Side-chain replacements in a minibinder against a DUF985 domain-containing protein

The target was a DUF985 domain-containing protein from Actinomycetota.

Target sequence: MPSSFDDFAAHLGLQPLPVEGGRWAQSWRDETASAIYYLLVSPETSAPHRLDRLEIYAHHAGAPVRMLLLFPDGRISRPVLGPDVAAGQRPQVVVPAGVWQASVSTGEWSLLGTVVVPPYTDDCVEFRPAATLAAEWPGAAEDLTPWLA

Starting binder sequence: SYADAEAHASRLNPSERDYLAQALQLLKANFLKKPSRAEGVVETIKAHPVYGEGGRLLAEELRRFERTGDAQAFLDFIDAFIAALRR

Modelled complex:
Amino acid sequence: MPSSFDDFAAHLGLQPLPVEGGRWAQSWRDETASAIYYLLVSPETSAPHRLDRLEIYAHHAGAPVRMLLLFPDGRISRPVLGPDVAAGQRPQVVVPAGVWQASVSTGEWSLLGTVVVPPYTDDCVEFRPAATLAAEWPGAAEDLTPWLA
Amino acid sequence: SYADAEAHASRLNPSERDYLAQALQLLKANFLKKPSRAEGVVETIKAHPVYGEGGRLLAEELRRFERTGDAQAFLDFIDAFIAALRR
């Protein structure tokens, strides 16, 4: 129904998400979980961050999202969050606690949902300089270029 | 400095002020949880094309905290910066 990201922003009450980037609105919160709508409008990105808890991403509309996941054991994963499962995209991606994550839309905009368990708080999210992450995960250095200062 | 923070705030439009004020609240929450978490937040702000000057001012004050250990001075600067943005 909405044909542009402006319709989503207006009807869902999306606001800029400080530091991480993108635009968001909380859709649910209780003692067990929080859920949000999350909109990335290019060239906005979700800057590298990690949570001390589980986050589940769902693709709702728009272009697929390319994610970068950096695991404590050194593994690097590059899932594409999107509806084209035959092409290897996945409409849901689970980001475990302690995994560094960053995201970019592959088109003009992407509308996502996320659920965080337990509920998101400002102190559950950690940021680290992209250069530091690139040193710790050298295989991701080119992926991290958008966030190098 | 406090004066530089007020000058920067005065050059931002209302939505830019609100964004940066919220970013400073996040910085404060991270610093209070563990002071070493401040660097990542400050460096992320510094990388932003609009808010990078604010990030550089925060980096200067963070370096002062690192040299002096004066956490209250850093928190006071953050609070003053938020106040300037909300005026």

All structures here were computed rather than measured, and every statement about binding is a prediction drawn from the modeled interface.

The first step changed binder glutamate 43 to alanine, and predicted binding was essentially unchanged. Glu43, on the binder's third helix, had rested against target Pro129, and alanine did the same. That contact apparently needed neither the long side chain nor its charge. The starting design remained the baseline.

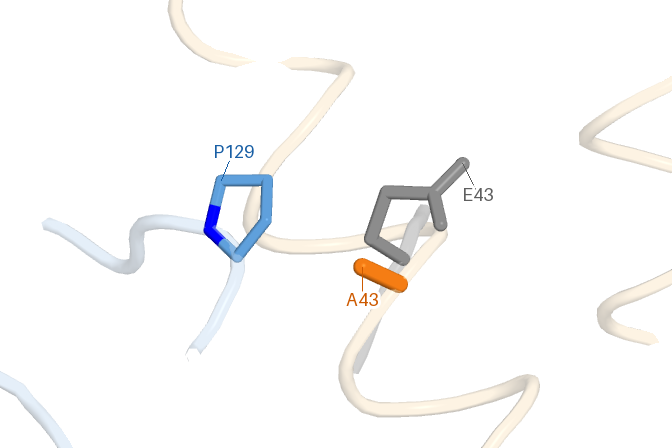
Glutamate 43 to alanine beside target Pro129, with the old side chain in gray, the new one in orange and target residues in blue. In every panel, a dashed line is a polar contact in that particular model; the discussion ignores those that don't recur across predictions.

Replacing glutamine 22 with tryptophan, lysine 33 with asparagine and glutamate 39 with methionine gave a poorer predicted binder. On the second helix, Trp22 lay against target Pro18 as glutamine had. The shorter, neutral Asn33 kept lysine's hydrogen bond to the backbone of target Asp123, but lost its packing there and its salt bridge to Asp52. Met39 gave up glutamate's contact with target Pro129. Any of these changes could have contributed, and none was kept.

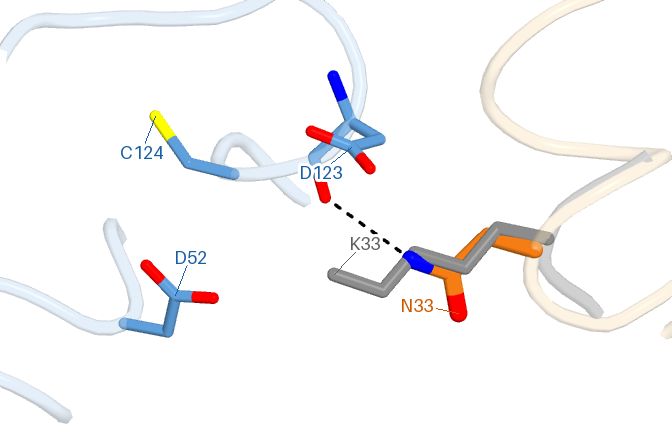
Lysine 33 to asparagine, with target Asp52, Asp123 and Cys124.

The next step combined lysine 33 to glycine, glutamate 43 to proline and alanine 47 to arginine, and it ranked worse than the baseline. Gly33 lost all of lysine's target contacts, and neither Pro43 nor binder Glu39 held on to target Pro129. Arg47 retained the contact with target Ala149 and added Trp147. Glycine and proline both tend to destabilize helices, which may have compounded the losses.

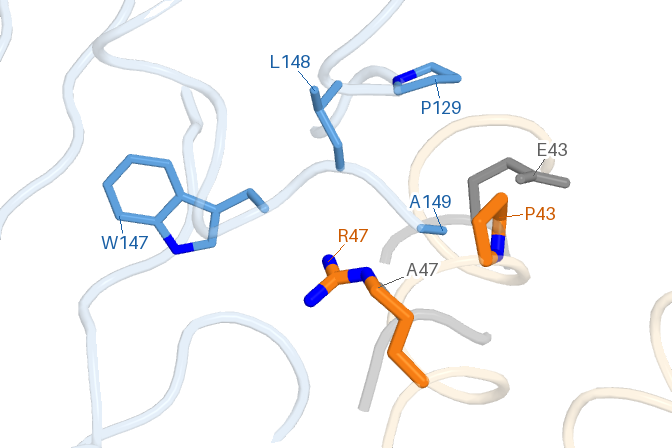
Alanine 47 to arginine and glutamate 43 to proline, with target Pro129, Trp147, Leu148 and Ala149.

Changing alanine 29 to isoleucine was expected to enhance affinity greatly. From the second helix, alanine had reached only target Asp122, whereas isoleucine packed against Asp123 as well. Even acidic residues offer carbon surface, and the larger side chain probably covered it more fully. Binder Lys46 also gained a contact with target Ala149. Meanwhile, binder Lys33 lost its packing on Asp123 and its salt bridge to Asp52, so that bridge was evidently dispensable here. The Ile29 design became the baseline.

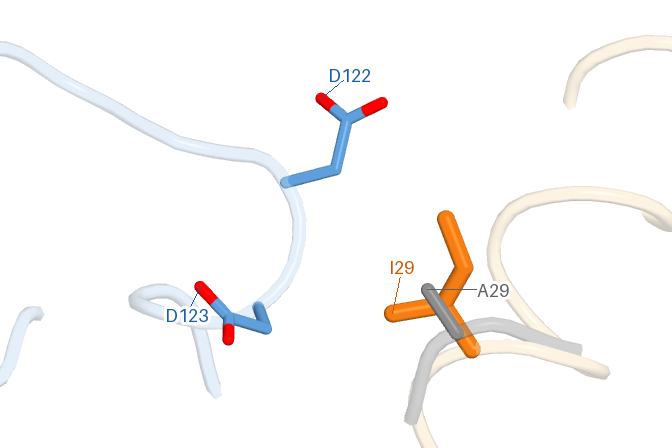
Alanine 29 to isoleucine, with target Asp122 and Asp123.

With tyrosine 19 to tryptophan, leucine 26 to arginine and arginine 37 to lysine, the design was expected to be a weaker binder. Trp19 spread along target Pro16 through Val19, and the hydrogen bond that tyrosine had made to the Val19 backbone moved to that of Leu17. Leu26 had nestled against target Val19, Asp122 and Phe127. Arginine kept Val19, formed a salt bridge with Asp122, and hydrogen bonded to Tyr120 and the Pro18 backbone, but left Phe127. Lys37 lost arginine's hold on target Glu126, and binder Ile29 came away from both aspartates. The new polar contacts apparently did not repay these losses.

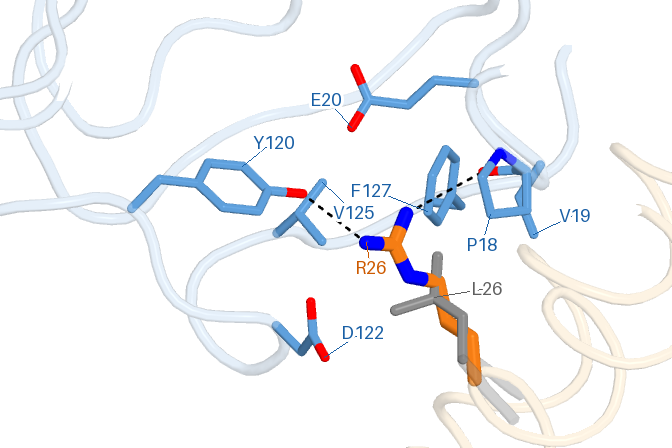
Leucine 26 to arginine, with target Pro18, Val19, Glu20, Tyr120, Asp122, Val125 and Phe127.

A step comprising alanine 23 to methionine, glycine 40 to isoleucine and glutamate 43 to isoleucine ranked far worse. No reliable bound arrangement emerged, so the new contacts could not be read. In the baseline, Ala23 only grazed target Pro18 and Val19, and Gly40 lay just off Phe127, Arg128 and Pro129. These small residues may have allowed a close approach that bulkier ones obstructed.

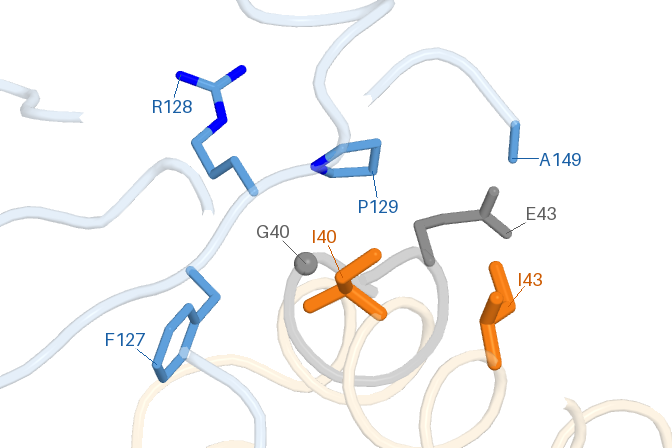
Glycine 40 to isoleucine and glutamate 43 to isoleucine, with target Phe127, Arg128, Pro129 and Ala149.

Together, leucine 26 to asparagine, arginine 37 to glutamine and glutamate 43 to lysine were expected to reduce affinity sharply. The binder's placement on the target was again too uncertain to interpret. The replacements had removed both a hydrophobic side chain facing target Val19 and Phe127 and the positive charge paired with Glu126, a plausible double cost.

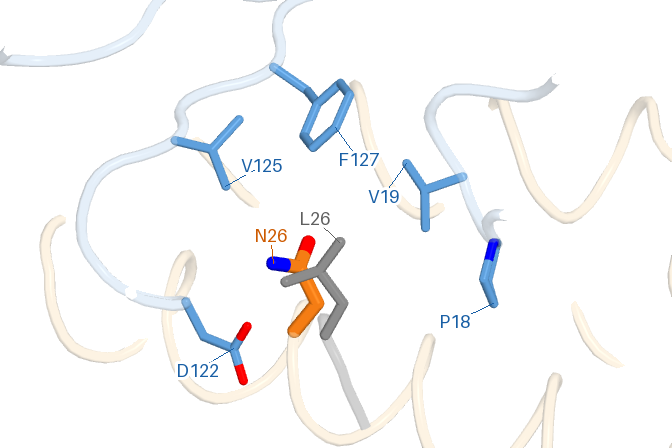
Leucine 26 to asparagine, with target Pro18, Val19, Asp122, Val125 and Phe127.

Glutamine 22 to glutamate ranked about level with the baseline and was not adopted. The two side chains have nearly the same shape, and both leaned on target Pro18. The added charge seemed to matter little there.

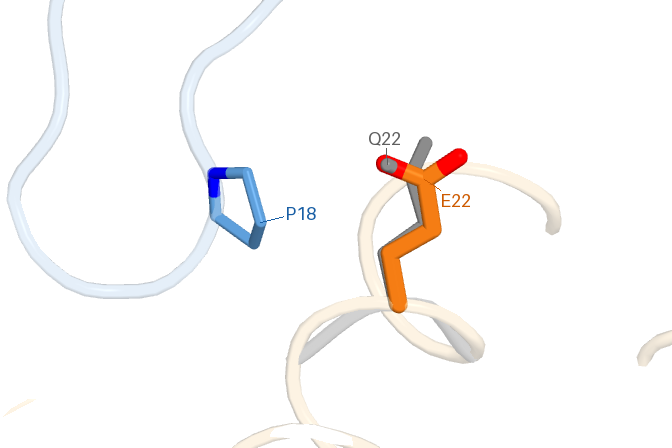
Glutamine 22 to glutamate, with target Pro18.

A much poorer predicted binder resulted from glutamine 22 to methionine, alanine 23 to valine and leucine 26 to proline. Met22 preserved the contact with target Pro18, and Val23 pressed on Pro18 and Val19, which alanine had only brushed. Pro26 kept Val19 but no longer reached Asp122 or Phe127. Because proline cannot donate a backbone hydrogen bond, it may also have distorted the second helix, although its effect was not isolated.

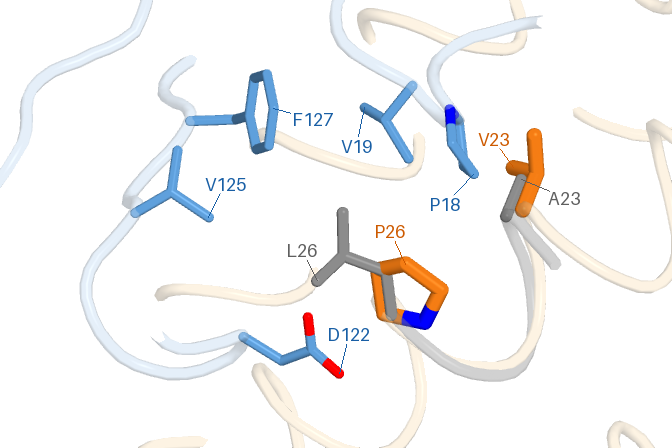
Leucine 26 to proline and alanine 23 to valine, with target Pro18, Val19, Asp122, Val125 and Phe127.

On its own, arginine 37 to lysine was expected to reduce affinity. Arg37, on the third helix, had both packed against target Glu126 and formed a salt bridge with it. Lysine kept the bridge but lost the packing, and a new contact between binder Thr44 and target Phe127 did not compensate. Arginine's broad, flat guanidinium group probably supplied a fit that positive charge alone could not.

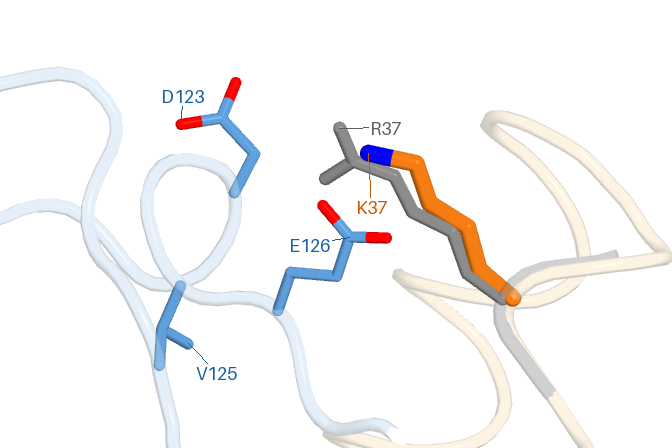
Arginine 37 to lysine, with target Asp123, Val125 and Glu126.

Arginine 63 to glutamate left predicted affinity about where it was. Neither residue at this fourth-helix position made lasting contact with the target, which may explain why a charge reversal was tolerated. Binder Ala47 picked up a contact with target Trp147, to no evident benefit, and the baseline stood.

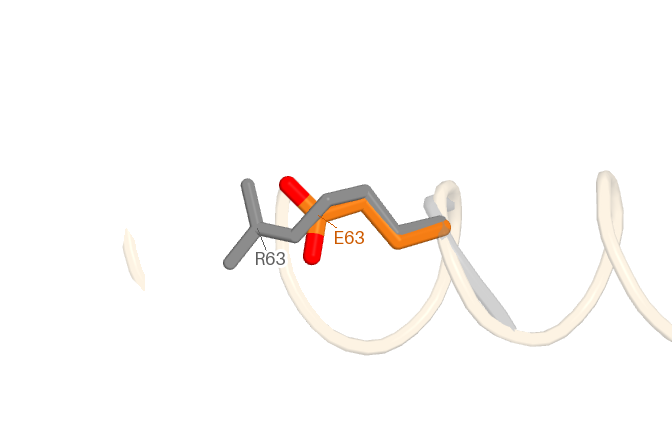
Arginine 63 to glutamate, with no target residue near enough to be drawn.

Glutamine 72 to glutamate made no appreciable difference to the ranking. This position on the fifth helix had no stable target contact before or after the replacement, which was not kept.

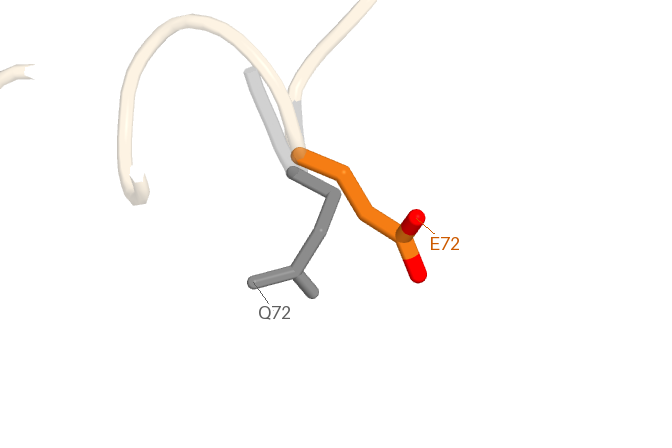
Glutamine 72 to glutamate, with no target residue within drawing range.

When isoleucine 29 was changed to asparagine, the design ranked worse. Isoleucine had covered target Asp122 and Asp123, but asparagine only skimmed Asp122, and binder Leu26 lost its contact with that residue too. New contacts from binder Thr44 to target Phe127 and from binder Ile45 to target Val19 did not make up the difference. Taken with the original alanine, this suggested that position 29 benefited from nonpolar bulk despite its acidic neighbors.

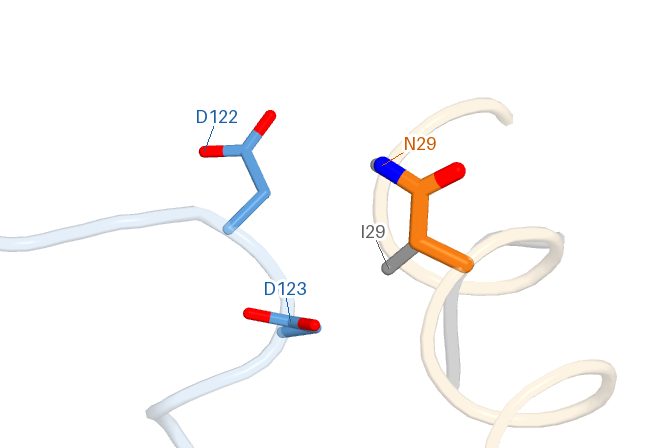
Isoleucine 29 to asparagine, with target Asp122 and Asp123.

Binder alanine 47 to aspartate was predicted to bind about as well as the baseline and was set aside. Alanine had sat against target Ala149, while aspartate made only glancing contact with it and Trp147. Binder Lys46 also let go of Ala149. The target's C-terminal end therefore seemed to contribute little.

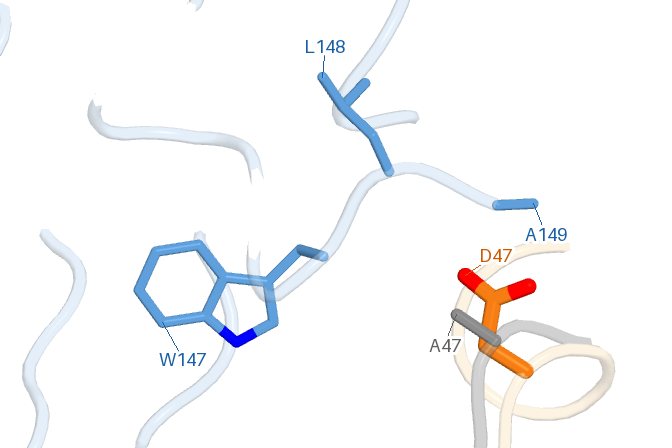
Alanine 47 to aspartate, with target Trp147, Leu148 and Ala149.

The combination of lysine 33 to tyrosine, glycine 40 to phenylalanine and alanine 47 to serine was expected to be a far weaker binder. Tyr33 lost the hydrogen bond to the target Asp123 backbone, and Ser47 left Ala149. Phe40 packed against target Val19, Phe127, Arg128 and Pro129, far more than glycine had, but other contacts gave way. Binder Tyr19 lost its hydrogen bond to target Val19, binder Val41 its packing on the same residue, and binder Glu39 its contact with Pro129. The ring may have wedged the surfaces apart, consistent with the earlier step containing Ile40, though neither was tested alone.

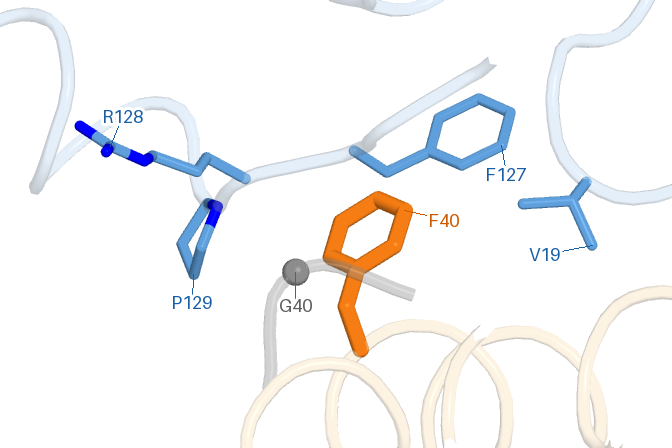
Glycine 40 to phenylalanine, with target Val19, Phe127, Arg128 and Pro129.

Threonine 44 to leucine, valine 50 to threonine and phenylalanine 81 to tryptophan together gave a better predicted binder. On the third helix, Thr44 had packed only against target Val19, whereas leucine also reached target Ala47 and Phe127, a nonpolar patch suited to its side chain. Position 50, in a loop, and position 81, on the fifth helix, had no persistent target contact before or after. Binder Lys46 and Ala47 both released target Ala149. Leu44 offered the most visible explanation, but the gain could not be assigned to it alone. All three replacements entered the new baseline.

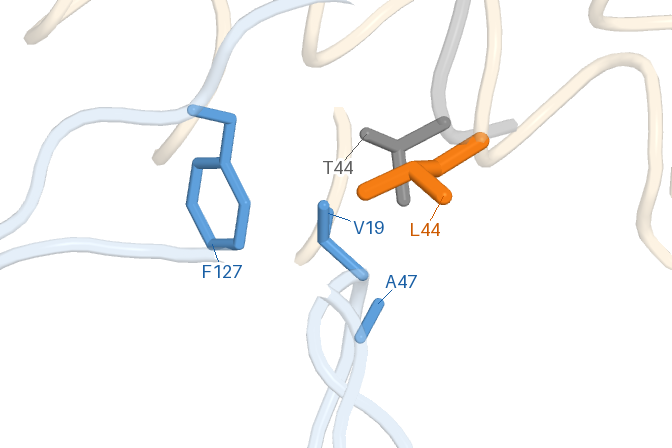
Threonine 44 to leucine, with target Val19, Ala47 and Phe127.

Leucine 26 to phenylalanine ranked worse than this baseline. The ring retained leucine's contacts with target Val19, Asp122 and Phe127 and added Val125, so the contacts alone did not explain the decline. The rigid aromatic side chain may simply have fitted the space less well.

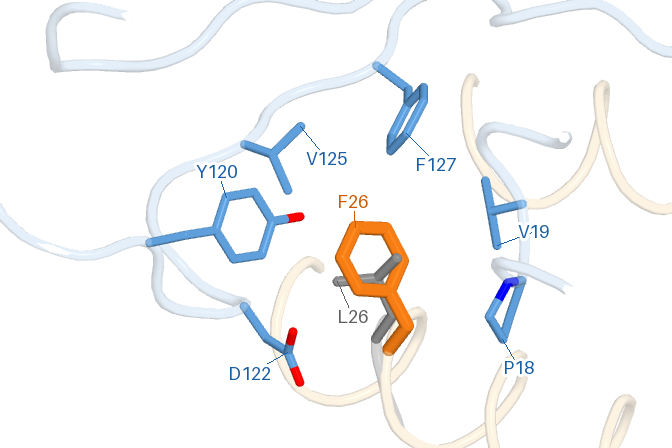
Leucine 26 to phenylalanine, with target Pro18, Val19, Tyr120, Asp122, Val125 and Phe127.

Replacing tyrosine 19 with arginine, leucine 26 with valine and arginine 37 with leucine was expected to reduce affinity. Arg19 still met target Pro16 but lost Pro18 and the hydrogen bond to the Val19 backbone. The shorter Val26 kept target Val19 and Phe127 and exchanged Asp122 for Pro18. Leu37 packed against target Glu126 but could form no salt bridge. Each position gave something up, and their shares of the loss could not be separated.

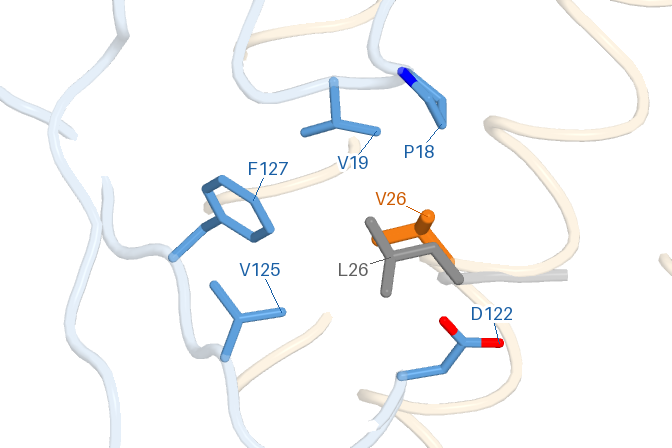
Leucine 26 to valine, with target Pro18, Val19, Asp122, Val125 and Phe127.

The best design overall carried alanine 29 to isoleucine, threonine 44 to leucine, valine 50 to threonine and phenylalanine 81 to tryptophan. It ranked far better than the starting binder, and its interface was modeled with confidence.

Final binder sequence: SYADAEAHASRLNPSERDYLAQALQLLKINFLKKPSRAEGVVELIKAHPTYGEGGRLLAEELRRFERTGDAQAFLDFIDAWIAALRR

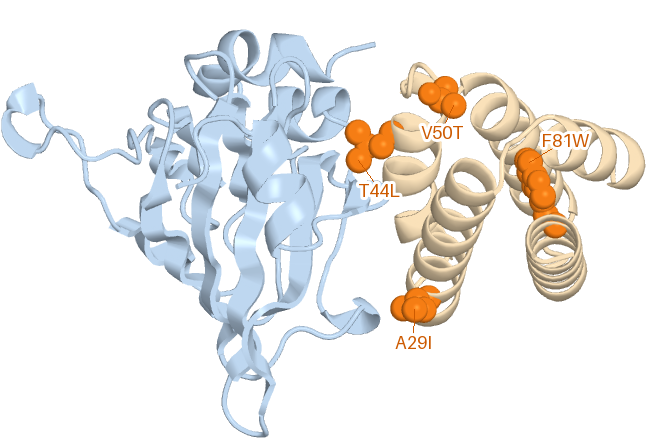
The whole final complex, with the target in pale blue, the binder in pale orange and side chains that differ from the start as orange spheres.

For this target, the predictions favored well-fitted aliphatic side chains on the binder's second and third helices. Leu26, Val41 and Leu44 gathered around target Val19 and Phe127, and Ile29, the clearest single gain, covered Asp122 and Asp123. Around them, binder Arg37 provided both charge and packing at target Glu126, while binder Tyr19 lay along target Pro16 and Pro18 and hydrogen bonded to the Val19 backbone. Binder Lys33 made a similar bond to target Asp123, although the support for Tyr19 and Lys33 came only from combined replacements. Binder positions 22, 43, 47, 63 and 72 each tolerated the single replacement tried there.

The predictions disfavored a small or polar residue at binder position 29, lysine in place of Arg37, and every design that replaced Leu26. Less certainly, they argued against bulk at binder positions 23 and 40 and against proline within the contacting helices. Added contacts tended to be favored only when the existing fit around target Val19, Asp122 and Phe127 was preserved, and even then they were no guarantee.